User: Which surface of Mu-like prophage protein GPG, from Ignavibacteriota, does this 66-residue minibinder cover?

Target: MNNEFKSPEILELLKKKLSNKNQLMVDIAETMRTAVLKNFETEGSRIGKPWQKLSKDTIKQRQKKGYWPGKILQRTGQLKRSIISSYGEDYAQVSTNLIYAAIQNYGGIIHRSLLKTYLRKKTESKSAQKPKQNKMSSIRIPARPFMLLNEQDLEKIKKKIINSLTGDE

Starting binder: MIDLFEEYRKYAREYYKQNPDNPYSKYYRKIEEDGVLRLKSGDIEIASFYLFFDEDGGISLRVRLN

Model: The binder's last strand pairs with the target strand around A92 to T96, while its side chains cover a largely hydrophobic surface including target M32, Y106, M147, L149 and I161. All structures and binding effects here are computed, not measured. Each trial modifies the best design so far, called the parent.

User: Could Y to F at position 8 weaken the interaction?

Model: Unlikely; predicted binding stays similar. Neither ring holds a steady target contact from this loop, and the parent stays.

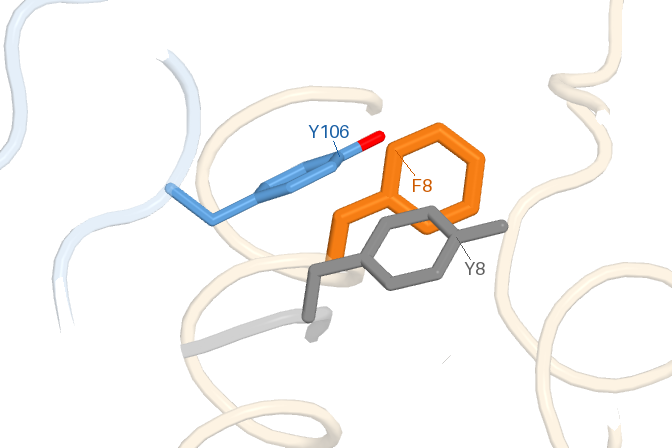
Y to F at position 8 near target Y106, with the old side chain gray, the new one orange and the target blue. In every panel, a dashed line is a polar contact in that particular model; some don't hold up in repeat predictions, and the text doesn't count them.

User: What's the verdict on L to I at position 39 with L to Y at position 51?

Model: Indifferent: no real change is predicted, so neither is kept. Strand position 39 still touches target K158. Binder Y51 gains a hydrogen bond to the target M147 backbone, but binder I46 and I59 lose contacts, possibly offsetting it.

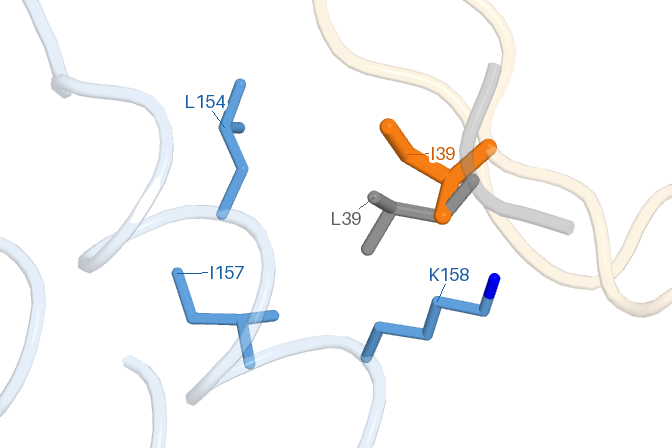
L to I at position 39, beside target L154, I157 and K158.

User: Describe binding with I to L at position 2, Y to F at position 8, Y to M at position 27 and F to I at position 53.

Model: It is predicted to be tighter, making this the parent. Binder F8 meets target A102 and I103, and binder M27 meets target L148. Binder I53 keeps target Y106 but releases A102, while binder L2 has no steady partner. Hydrophobic burial by the loops may help, though the position 8 substitution alone makes no difference.

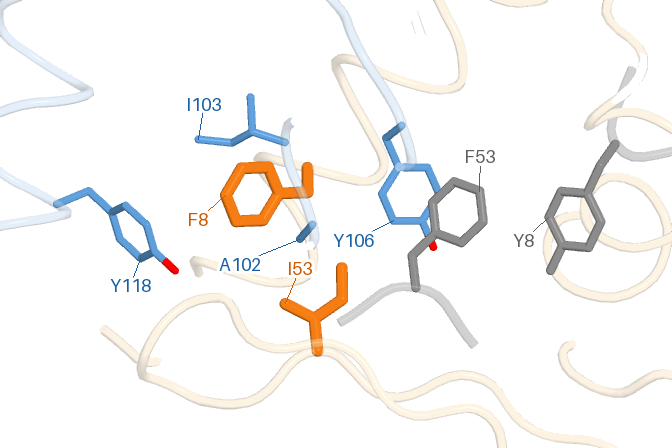
Y to F at position 8 and F to I at position 53, overlaid on the new pose near target A102, I103 and Y106.

User: Does L to F at position 4 improve complementarity?

Model: Not in a way that changes predicted binding. The loop leucine touches target Y118, and the ring adds target I103, I110, L114 and L115. The contacts don't explain the lack of benefit, and the parent stays.

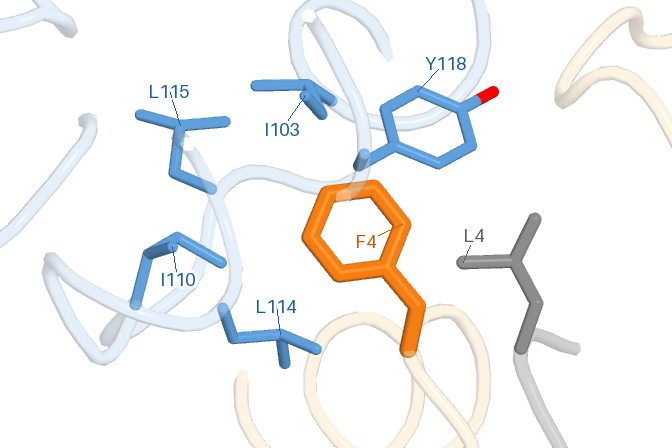
L to F at position 4, overlaid on the new pose among target I103, I110, L114, L115 and Y118.

User: Evaluate L to M at position 4, Y to L at position 24 and L to Y at position 61: better, worse or equivalent?

Model: A worse binder, as modelled, so the set is dropped. Binder M4 still touches target Y118, but position 24 loses its hydrogen bond to target N105. Binder Y61 keeps the strand pairing while bringing a bulky, hydroxyl-bearing ring among target M32, M147 and L149. Either the lost bond or that polarity could be costly.

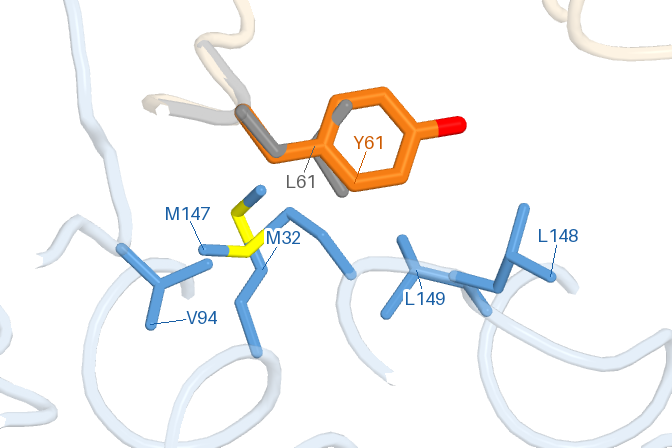
L to Y at position 61, among target M32, V94, M147 and L149.

User: Is binding diminished with I to W at position 59?

Model: No, it is predicted to hold level, and the parent stays. Tryptophan preserves the backbone bond to target T96 and additionally reaches A102 and Y106. Binder I53 loses target Y106, however, so the larger side chain may simply trade contacts.

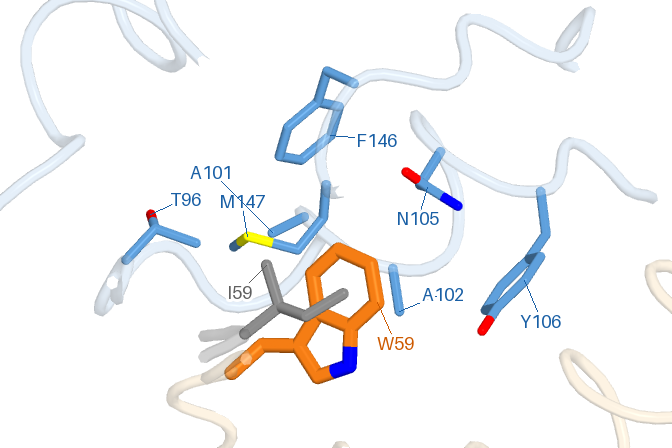
I to W at position 59, with target T96, A102, Y106 and F146.

User: Could Y to F at position 11, Y to R at position 24, K to S at position 40 and D to A at position 56 weaken the interaction?

Model: Yes, weaker binding is predicted, so none is kept. The pose shifts. Binder position 11 leaves target G108, position 24 leaves target N105, P145 and L148, and position 56 loses its salt bridge to target K122. Binder S40 retains the backbone bond to target K158. No single loss can be blamed.

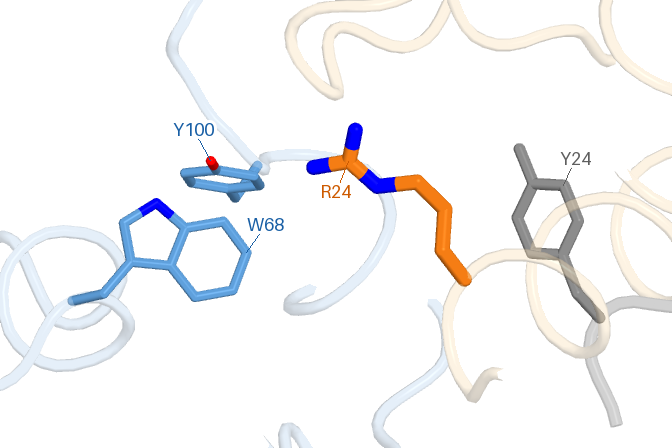
Y to R at position 24, overlaid on the new pose near target W68 and Y100.

User: What's the verdict on F to I at position 8, Y to R at position 15, K to H at position 26 and S to A at position 41?

Model: Indifferent by prediction; the parent stays. Binder position 8 gives up target A102 and I103, position 15 gives up target A143, and position 26 remains unengaged. Binder A41 settles against target I162, perhaps compensating.

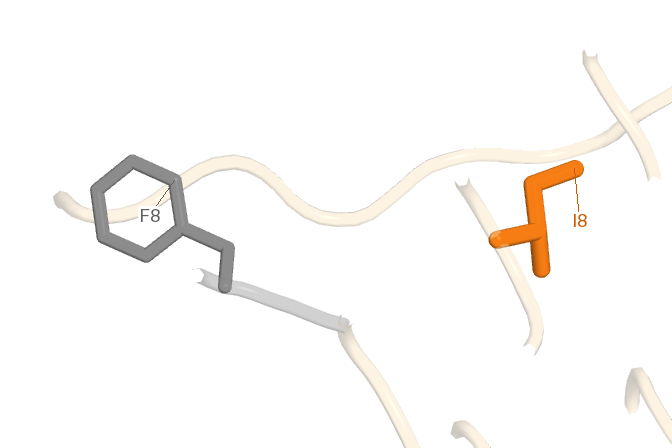
F to I at position 8, overlaid on the new pose with no target residue close by.

User: Describe how Q to K at position 18 with Y to P at position 28 compares with the parent.

Model: It is expected to bind much the same and is not kept. Helix position 18 has no steady contact either way. Proline removes the first strand's contacts from position 28 to target Y106, M147 and L148. The pose shifts and binder L37 finds target L154, which may cushion the loss.

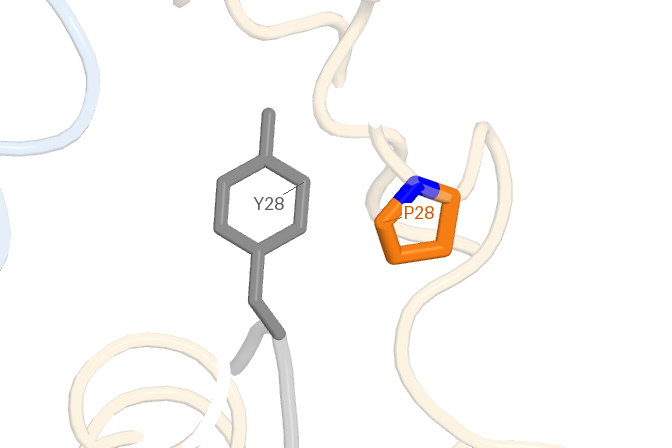
Y to P at position 28, overlaid on the new pose with no target residue nearby.

User: Do E to F at position 7, F to Y at position 8 and S to F at position 41 improve complementarity?

Model: No, computed binding is unchanged, as is the parent. Binder position 7 only grazes the target, and either ring at position 8 covers target A102 and I103. Binder F41 leans on target K158 and I162, but binder I46 loses that lysine, suggesting an even exchange.

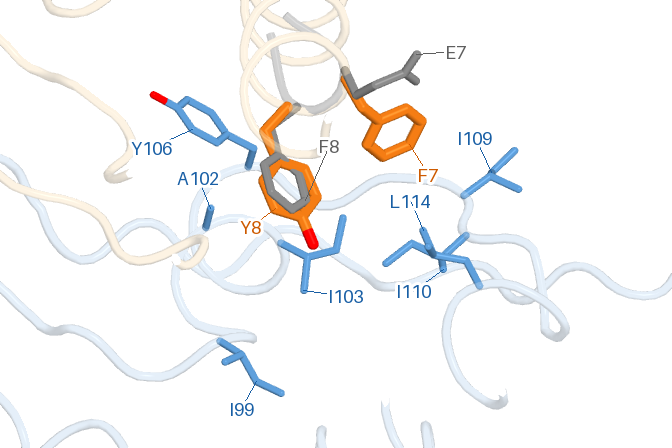
F to Y at position 8 and E to F at position 7, near target A102, I103, I109 and I110.

User: Evaluate P to L at position 23: better, worse or equivalent?

Model: Equivalent in the prediction, so proline stays. This loop position exchanges target G48 for I47 and N150, while binder D56 loses its salt bridge, possibly cancelling any gain.

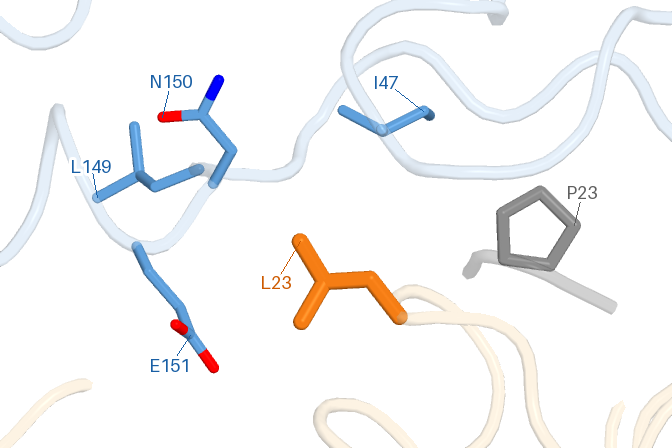
P to L at position 23, overlaid on the new pose near target I47 and N150.

User: Is binding diminished with L to F at position 39, A to V at position 47 and I to V at position 53?

Model: Yes, predicted binding falls sharply, and the set is dropped. In the parent, these strand positions lie by target K158, I161 and Y106, respectively. The variant cannot be placed reliably, so crowding by the larger residues at 39 and 47 is only a guess.

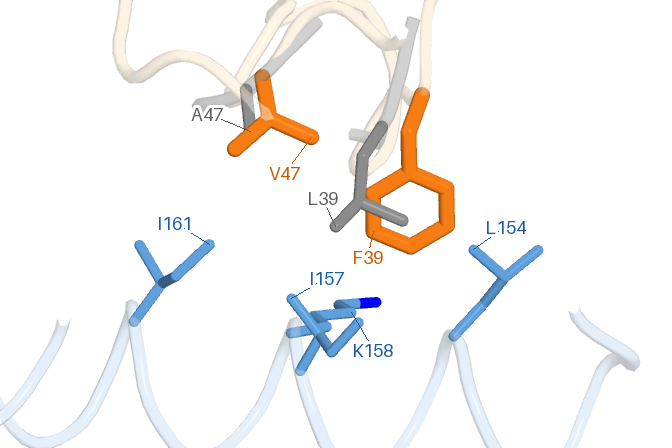
L to F at position 39 and A to V at position 47, with target L154, I157, K158 and I161.

User: Could L to F at position 4, N to D at position 22 and M to Y at position 27 weaken the interaction?

Model: Unlikely; they are predicted to strengthen it, and this becomes the parent. Binder F4 reaches beyond target Y118 to I103, L114 and L115. Previously unengaged position 22 forms a salt bridge with target K49, while binder Y27 only brushes target L148. Since F4 alone makes no difference, the charge pair or the combination may matter.

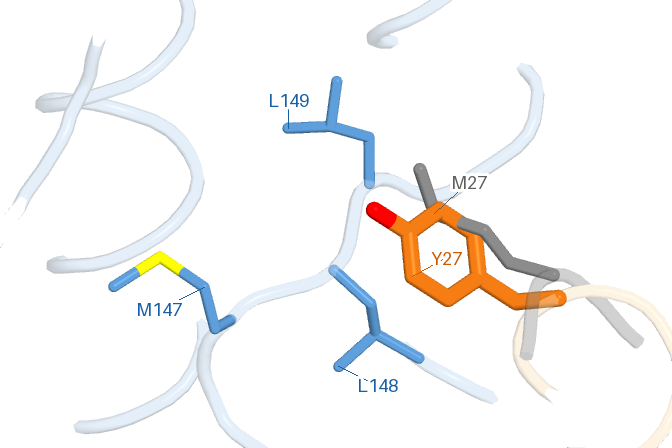
M to Y at position 27, beside target M147, L148 and L149.

User: What's the verdict on E to D at position 7?

Model: Indifferent: no real change is expected. Neither acid engages the target steadily from this loop, and the parent stays.

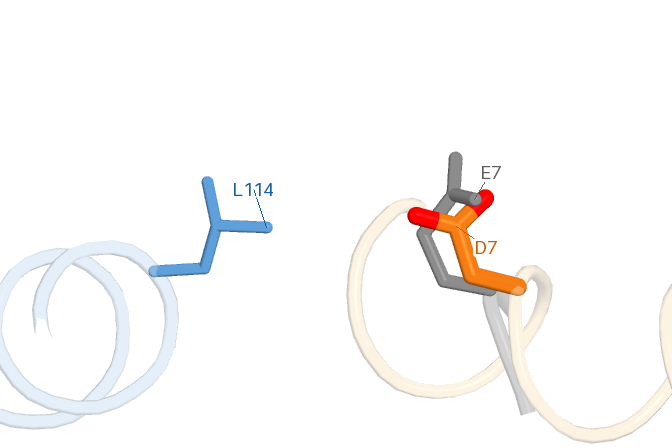
E to D at position 7, near target L114.

User: Describe binding with G to M at position 57, G to L at position 58 and I to N at position 59.

Model: It is predicted to be far weaker, so the parent stays. There, binder G57 bonds to the backbone of target A101 and A102, G58 skims the target, and binder I59 nestles against target F146 and M147. Added bulk could block that close approach, and asparagine could suit the greasy site poorly, but no reliable pose emerges to check either idea.

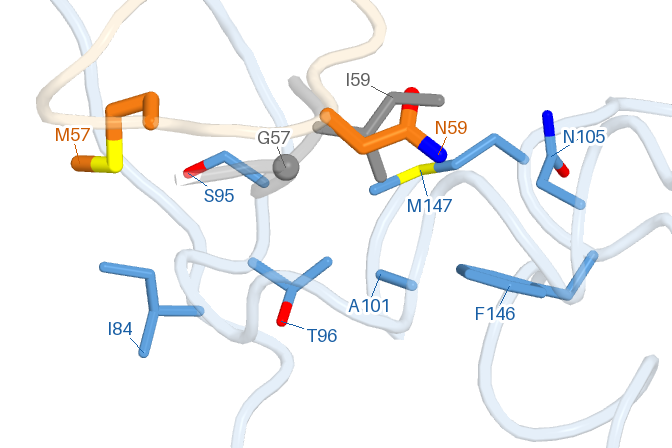
I to N at position 59 and G to M at position 57, with target T96, A101, F146 and M147.

User: Do M to Q at position 1 and K to V at position 40 improve complementarity?

Model: No, modelled binding worsens, and both are dropped. The binder's first residue loses target Y118, and strand position 40 loses its backbone bond to target K158. Binder F5 and F8 also shed contacts, so loosening at either site may contribute.

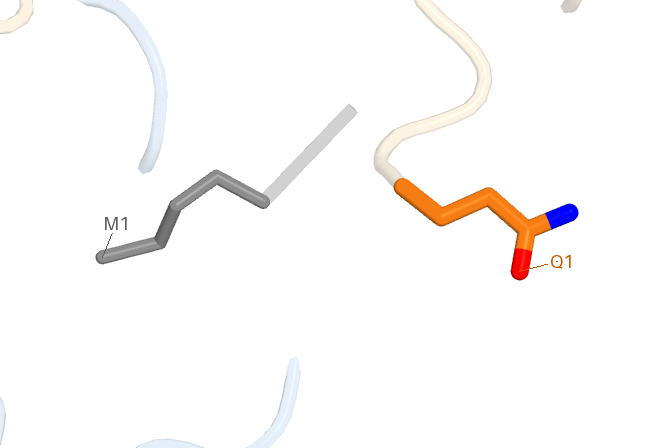
M to Q at position 1, overlaid on the new pose with no target residue in range.

User: Evaluate Y to I at position 27, D to L at position 56, R to V at position 62 and R to N at position 64.

Model: A worse binder by prediction, so none is kept. Position 27 stays marginal, but binder positions 56 and 64 lose salt bridges to target K122 and D90, and position 62 loses its hydrogen bond to target Q93. Together, those polar losses plausibly explain the decline.

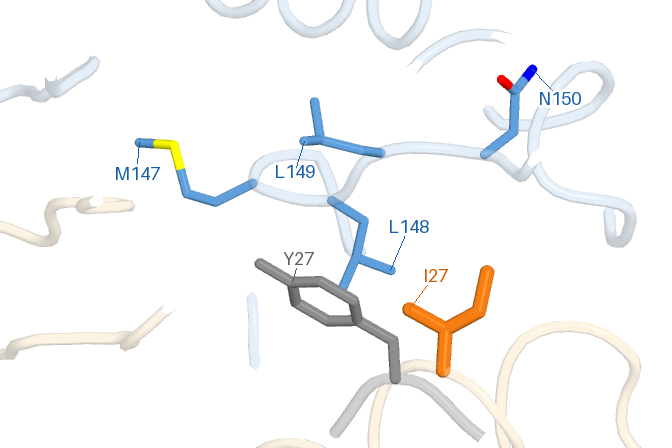
Y to I at position 27, near target L148, L149 and N150.

User: Is binding diminished with R to F at position 29?

Model: No; it is predicted to be enhanced, giving a new parent. Arginine on the first strand has no steady partner, whereas phenylalanine lies against target L154 and K158, whose hydrocarbon portions can suit a ring. The pose also shifts: binder F5 and F8 leave target I103, and binder Y11 reaches target E151. The substitution may therefore act partly through repositioning.

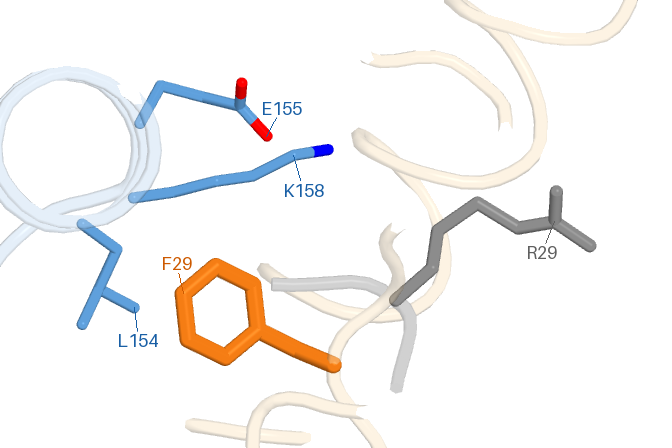
R to F at position 29, overlaid on the new pose beside target L154, E155 and K158.

User: Could D to P at position 3 with E to A at position 6 weaken the interaction?

Model: Unlikely; stronger binding is predicted, and both are kept. Neither loop acid has a steady contact; afterwards, binder P3 only grazes target Y106 and L148, and binder A6 remains free. Elsewhere, binder Y11 gains a backbone bond to target E151, and binder A12 meets target E151 and E155. The benefit seems indirect, perhaps through a stiffer loop or less negative charge.

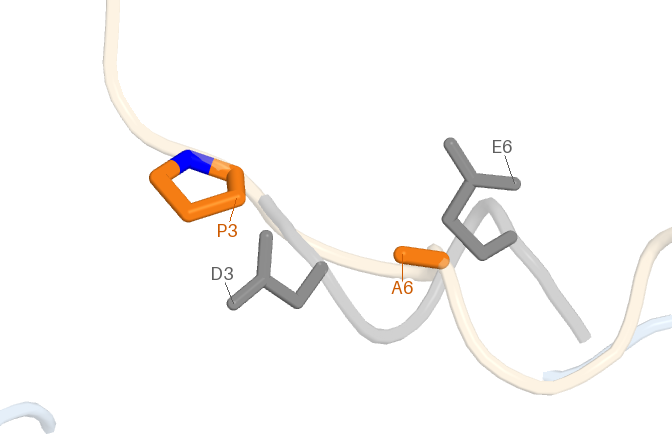
D to P at position 3 and E to A at position 6, overlaid on the new pose with no target residue close enough to draw.

User: Which design is best overall?

Model: This latest one, with a confidently modelled interface and far better predicted binding than the start: MLPFFAEFRKYAREYYKQNPDDPYSKYYFKIEEDGVLRLKSGDIEIASFYLFIDEDGGISLRVRLN

Its differences from the start are L2, P3, F4, A6, F8, D22, F29 and I53.

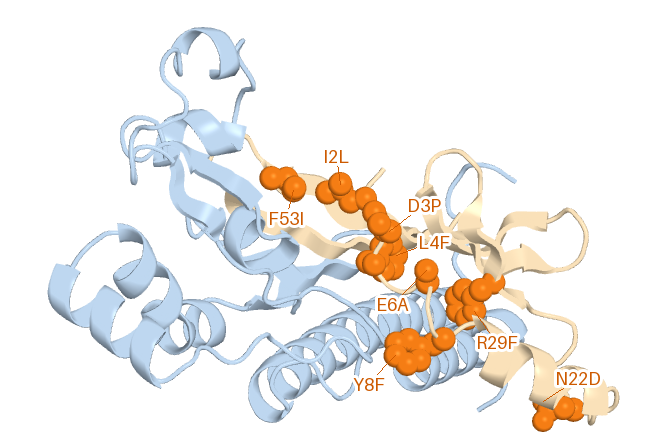
The final complex, with the target pale blue, the binder pale orange and the substituted side chains as orange spheres.

User: What does this target want from a binder?

Model: The predictions favor a paired strand with hydrophobic binder I59, L61, V63 and L65 facing target F146, M147, L149, M32 and M25. Between them, binder R62 and R64 supply polar partners for target Q93 and D90, while nearby binder I53 covers target Y106.

Along the target helix from E151 to I162, they favor nonpolar or aromatic side chains: binder F29, L37, L39, I46 and F49, joined by Y11, Y16, Y24 and Y27. Only F29 has its benefit isolated by a single substitution.

The warnings come from grouped substitutions, so they are less specific. The predictions favor keeping glycine at binder positions 57 and 58, and avoiding polar groups at 59 and 61, combined bulk at 39 and 47, and loss of Y24 or the strand's arginines. Larger rings that merely add contacts, as tryptophan does at position 59, need not improve predicted binding.